Mutating a nanobody against a Xanthomonadales cadherin domain-containing protein

The target is a cadherin domain-containing protein from a Xanthomonadales bacterium, or possibly one domain of it: MPTIQYQLSESKGGLQSNPESAVATQSNTTLEFTLVGSAATDYRITGYNSTDRKNQLGAPTISSDGITMTINDVNSQSETININVDVEHRKHSTKHQVDPQVQNMPPD

The starting binder is a nanobody, numbered sequentially along its chain rather than by an antibody scheme: EVQLVESGGGLVQAGESLRLSCAASGSSVSDQSMGWYRQPPGKQREGVAAITMLGNPFYAESVKGRFAISKANAKNTVYLQMNSLRPEDTAVYYCKVFELDENYWGQGTQVTVSS

Every structure and every effect on binding described here is a computed estimate, and none has been measured.

As long as M53D is included, the binder is predicted to outbind its parent, the starting design. Position 53 lies in the binder's CDR2, and neither the methionine nor the aspartate makes steady contact with the target, so the contacts do not explain the gain. Replacing a greasy side chain with a small charged one may suit a position that faces solvent. M53D is carried forward, and this mutant becomes the parent for what follows.

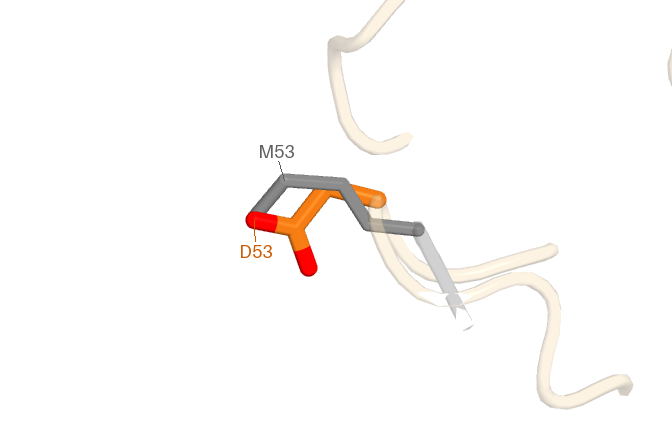
The M53D site, with no target residue near enough to draw; close-ups show the old side chain in gray, the new one in orange and target residues in blue. Each close-up shows one of several predicted models, with close polar atoms joined by dashes; the description keeps to bonds found in a majority of the models.

Next come F58N and F98L, in CDR2 and CDR3. The predicted call is reduced binding. In the parent, the F58 ring lies against target S21, T80, Q101 and Q103, all on strands. Asparagine hydrogen-bonds to S21 and Q101 and still rests on Q103, but it gives up T80. The binder's F98 packs against target S78 and M105, whereas leucine only grazes these and Q103. Elsewhere, binder W105 comes to rest on target D108. The new contacts apparently do not repay the lost packing, though the cost cannot be divided between the two mutations. The parent stays.

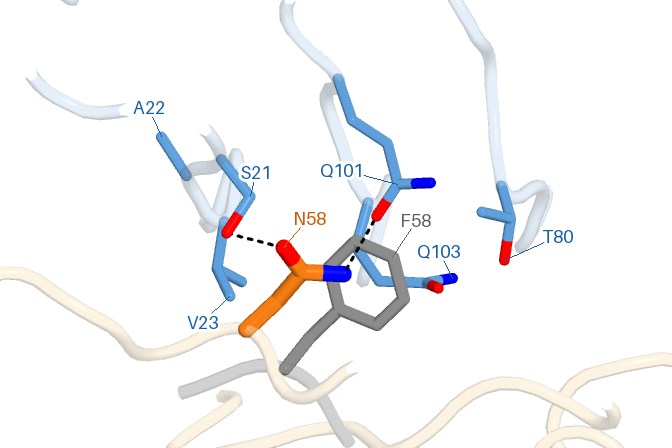
F58N, shown with target S21, A22, V23, T80, Q101 and Q103.

Here is what T52N and F98G do to this binder: they lower its predicted affinity sharply. The parent's T52, in CDR2, sits against target T80, and F98 covers target S78 and M105. The mutant cannot be placed on the target with confidence, so there are no new contacts to compare. Asparagine lacks threonine's methyl group, and glycine removes the side chain at 98 while making the backbone more flexible. Either could matter, and both are dropped.

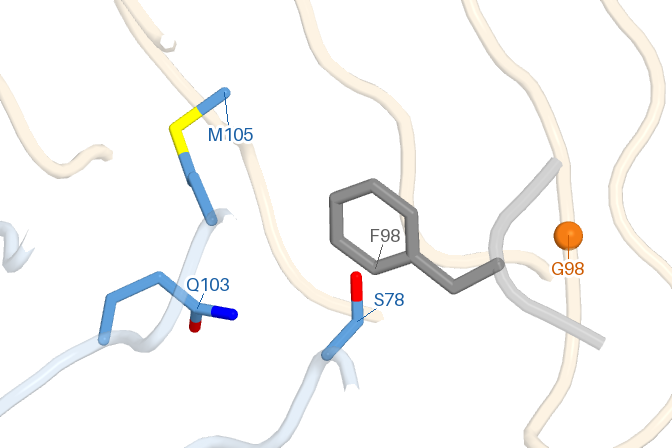
F98G, shown with target S78, Q103 and M105.

Versus the parent, the P57T mutant is predicted to be much the weaker binder. The binder's P57, in CDR2, has no lasting contact with the target, yet with threonine there the complex has no reliable structure. Lost contacts at 57 cannot be the reason. Proline restricts the backbone, and this one directly precedes F58, so it may hold that ring and the rest of the loop in position. The proline is kept.

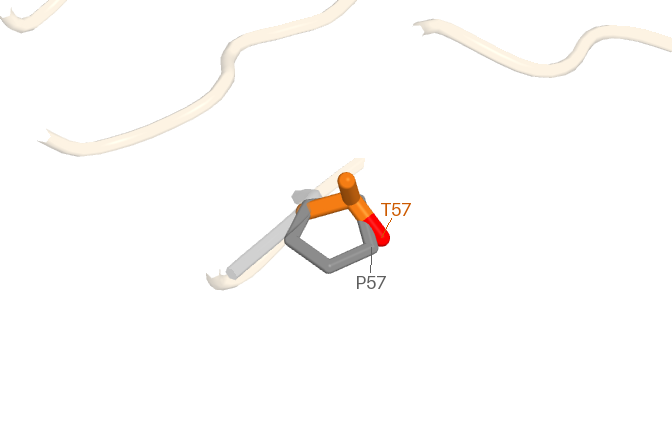
P57T, overlaid on the parent's pose, with no target residue close enough to draw.

Engineered into the parent, G35L greatly loosens predicted binding. The binder's G35, at the end of CDR1, only brushes target M105, and the leucine mutant finds no convincing way to dock. M105 is already flanked by binder Y37, A50 and F98. A plausible reading is that the absence of a side chain at 35 leaves room for the methionine, and that leucine takes up this room. The glycine stays.

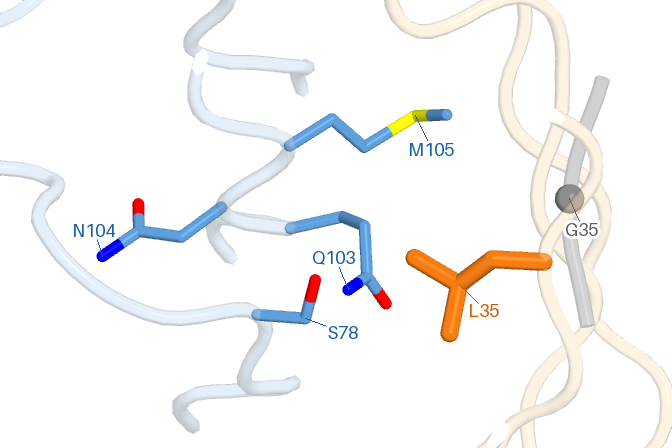
G35L, shown with target S78, Q103, N104 and M105.

With S33L and E102I included, the binder is expected to fall far short of the parent. Neither the binder's S33, in CDR1, nor its E102, in CDR3, touches the target consistently, and the mutant has no trustworthy binding mode. The contacts offer no explanation. Both mutations replace a polar side chain with a bulky hydrophobic one, which might crowd the interface or disturb a loop, but neither is tested alone. Both are discarded.

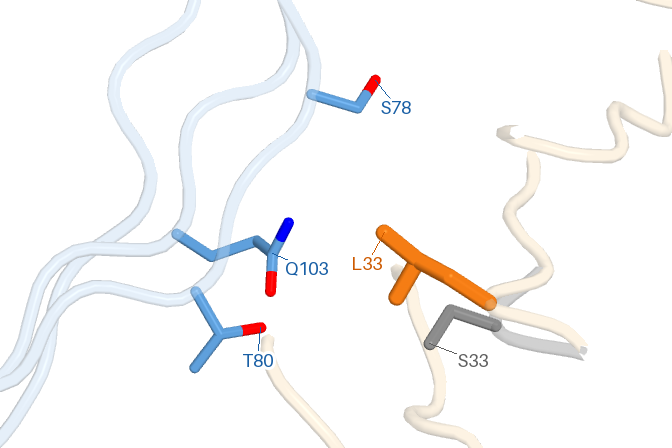
S33L, overlaid on the parent's pose, with target S78, T80 and Q103.

Turning to F58Y, the predicted call is a large loss of binding. The only addition is a hydroxyl on the ring that packs against target S21, T80, Q101 and Q103, yet the modelled complex no longer settles into a dependable pose. The ring probably fits closely enough that a hydroxyl at its tip either clashes or is buried without a partner. Even a conservative substitution can be costly in a well-packed position. F58 remains.

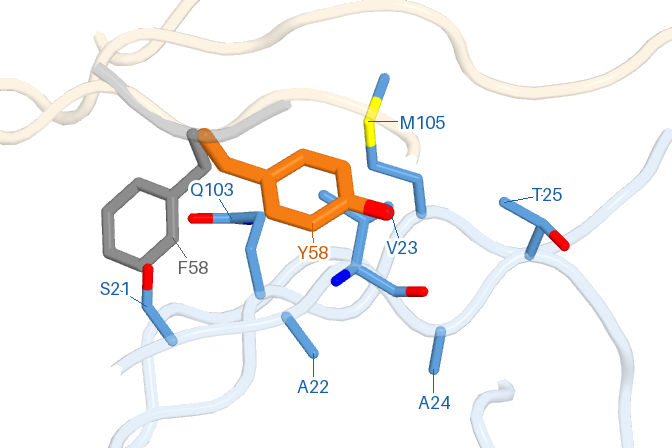
F58Y, overlaid on the parent's pose, with target S21, A22, V23, A24, T25, Q103 and M105.

Here is the effect of S30A and N56K: they raise predicted affinity. Position 30, in the binder's CDR1, stays clear of the target as either serine or alanine. In CDR2, N56 has no steady contact, but lysine reaches target Q101, laying its long chain against the glutamine and hydrogen-bonding to it. This extends the patch that F58 already occupies. The lysine is the likelier source of the gain, although a contribution from S30A cannot be excluded. Both mutations join M53D in the new parent.

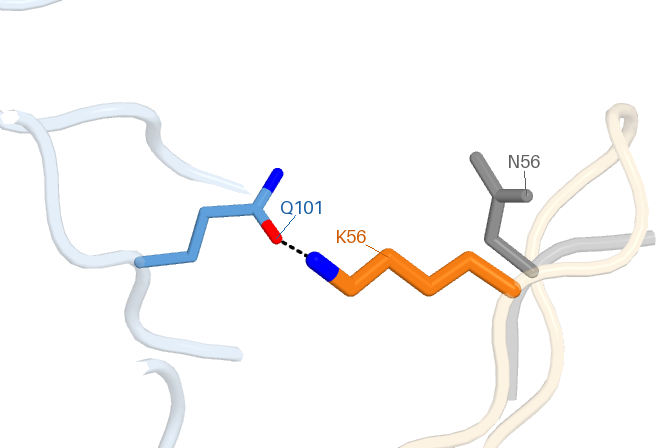
N56K, shown with target Q101.

Compared with this parent, the mutant carrying F98G and E102I is predicted to bind far more weakly. Glycine loses the packing that F98 makes on target S78 and M105, and binder position 102 stays out of contact with either side chain. Binder Q44 now meets target P107 and binder E99 meets S78, but the framework residue Y37 loses its hydrogen bond to the backbone of target P106. These changes suggest that the binder shifts once the space at 98 is emptied, though E102I may share the blame. Neither mutation is kept.

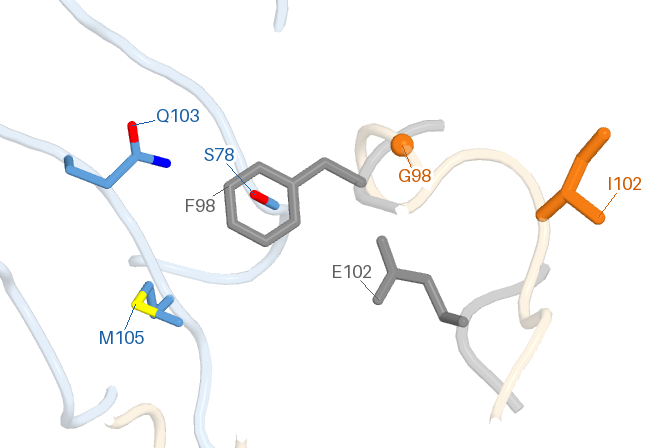
F98G and E102I, shown with target S78, Q103 and M105.

Built into the parent, F58H and Y59H loosen predicted binding severely. Of these CDR2 neighbours, F58 packs across the target's strands, while Y59 makes only glancing contact with target V23. The double mutant yields no credible pose. Histidine keeps a flat ring at 58, but a smaller and more polar one, which probably replaces phenylalanine poorly. The part played by Y59H is unknown, and the parent is unchanged.

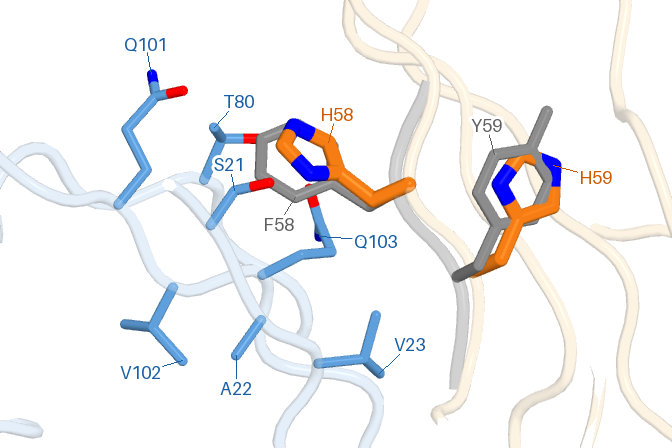
F58H and Y59H, overlaid on the parent's pose, with target S21, A22, V23, T80, Q101, V102 and Q103.

As long as F58M and F98T are both present, the binder is predicted to underperform the parent by a wide margin. Methionine at 58 keeps the packing on target S21 and Q103 but loses T80 and Q101. Threonine at 98 scarcely reaches target S78 and no longer meets M105. A salt bridge forms between binder D101 and target K54, while the hydrogen bond from binder Y37 to the target's P106 backbone disappears. The new charge pair seems unable to make up for thinner packing at both sites. Both mutations are dropped.

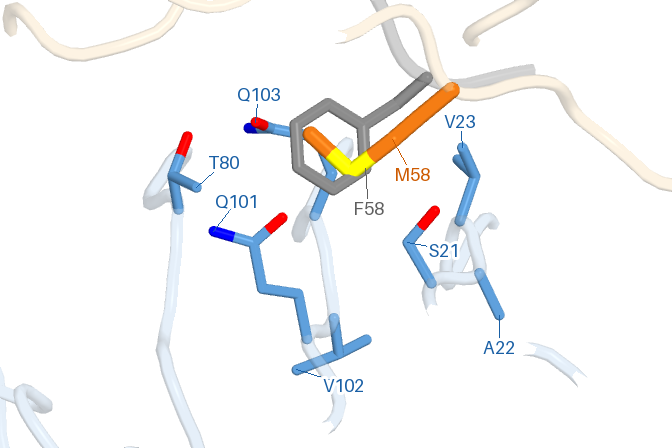
F58M, shown with target S21, A22, V23, T80, Q101, V102 and Q103.

For T52S with F98Y, the predicted call is much weaker binding. Serine removes a methyl group from the binder residue that rests on target T80, and tyrosine adds a hydroxyl to the ring that rests on target S78 and M105. The changes are small, but the mutant's position on the target becomes uncertain. Lost packing at 52 or a poorly accommodated hydroxyl at 98 could each account for this. The parent stands.

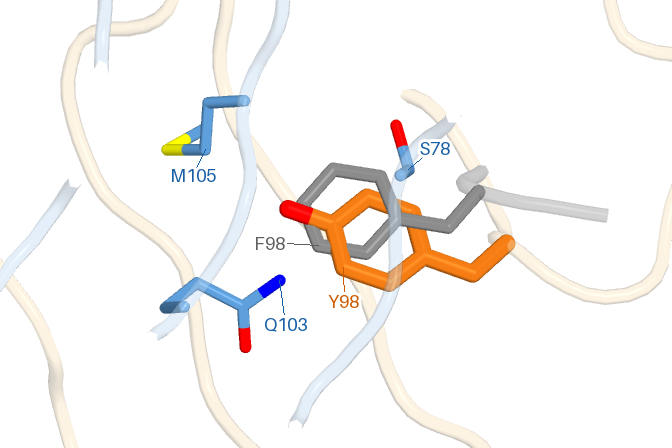
F98Y, shown with target S78, Q103 and M105.

Here is what G35S and K56D do: they cut predicted affinity steeply. No reliable complex emerges. Serine puts a side chain where the binder's G35 lies next to target M105, and even a small one may be too much there. Aspartate is shorter than K56 and opposite in charge, so it is unlikely to reproduce the lysine's packing and hydrogen bond with target Q101. The two effects cannot be separated, and neither mutation goes forward.

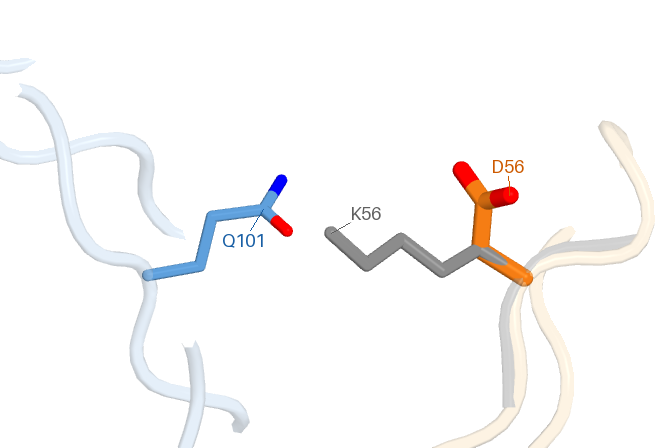
K56D, overlaid on the parent's pose, with target Q101.

Versus the parent, the mutant with G35W and F98H is predicted to be by far the weaker binder. It too lacks a well-defined pose. Tryptophan brings the largest side chain to the space beside target M105, and histidine makes the contact with target S78 and M105 more polar. Crowding at 35 would agree with the leucine and serine mutants, although only G35L isolates that position. Both mutations are set aside.

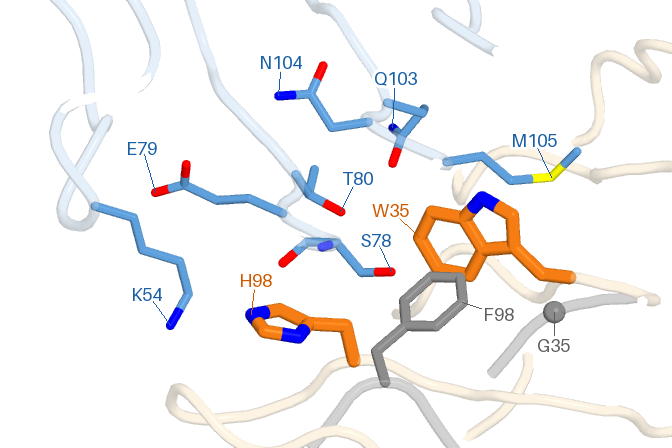
F98H and G35W, shown with target K54, S78, E79, T80, Q103, N104 and M105.

Engineered into the parent, L54D and F98L tighten predicted binding. Binder position 54, in CDR2, makes no steady contact as leucine or aspartate, so any benefit there is presumably indirect, as with M53D. L98 packs on target S78 but gives up M105. Beside it, binder E99 now lies against target S78 and E79 and hydrogen-bonds to the backbone of T80. The smaller leucine may let CDR3 settle closer to that strand. F98L also appears in the mutant predicted to be weaker with F58N, so its value may depend on its partners, and neither mutation here can take sole credit. Both enter the new parent.

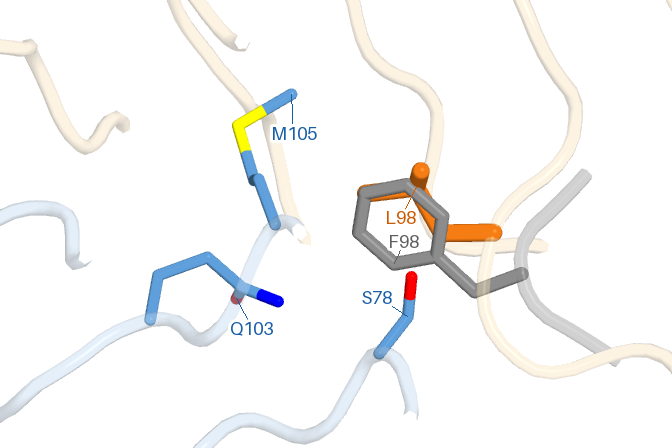
F98L, shown with target S78, Q103 and M105.

With F58S included, the binder is expected to underperform that parent. Serine touches target S21 and A22 but loses the ring's contacts with T80, Q101 and Q103. Binder Y59 gains a backbone-to-backbone hydrogen bond with target V23, and L98 picks up Q103. However, binder K56 loses its hydrogen bond to target Q101, and binder K64 loses its bond to the backbone of S21. The phenylalanine thus appears to support nearby polar contacts as well as making its own. F58S is not kept.

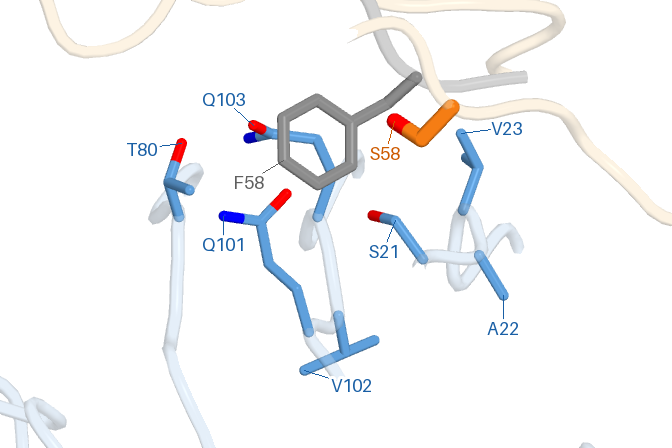
F58S, shown with target S21, A22, V23, T80, Q101, V102 and Q103.

The best design overall carries S30A, M53D, L54D, N56K and F98L. It is predicted to bind far better than the starting nanobody, and its interface is modelled with confidence. Its sequence is: EVQLVESGGGLVQAGESLRLSCAASGSSVADQSMGWYRQPPGKQREGVAAITDDGKPFYAESVKGRFAISKANAKNTVYLQMNSLRPEDTAVYYCKVLELDENYWGQGTQVTVSS

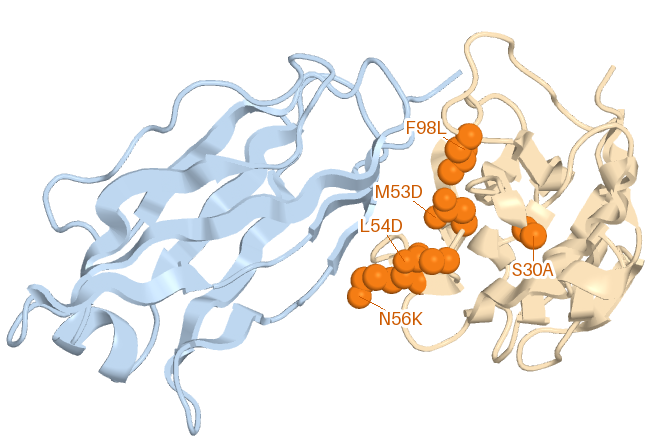
The whole final complex, with the target in pale blue, the binder in pale orange and the side chains that differ from the start as orange spheres.

For this target, the predictions favor a binder that covers the strand surface formed by S21, T80, Q101 and Q103 with phenylalanine at 58. Every mutant that replaces it is predicted to bind less well, including the single changes to tyrosine and serine. Around that ring, the preferred arrangement has T52 against target T80, A50 against target Q103 and M105, a long hydrogen-bond donor such as K56 reaching target Q101, and K64 bonding to the target's S21 backbone. Proline at 57 is favored despite making no steady contact.

At the target's loop from M105 to D108, the predictions favor glycine at binder position 35 and a set of framework contacts. Y37 packs on M105 and bonds to the P106 backbone, Q44 rests on P107, and binder R45 and W105 both pack against and hydrogen-bond with D108. In CDR3, they favor a sizeable nonpolar side chain at 98 against target S78, either phenylalanine or, in the final setting, leucine with E99 bonding to the target's T80 backbone. Aspartates at binder positions 53 and 54, away from the contacts, both accompany predicted gains.

The changes to avoid, on these predictions, are a side chain at 35, loss of P57 and replacement of F58. Glycine or polar residues at 98, substitutions at 52, aspartate at 56 and hydrophobic residues at 33 or 102 also look unfavorable, though each is seen only alongside another mutation. In these models, a new hydrogen bond or salt bridge does not make up for losing the packing at 58.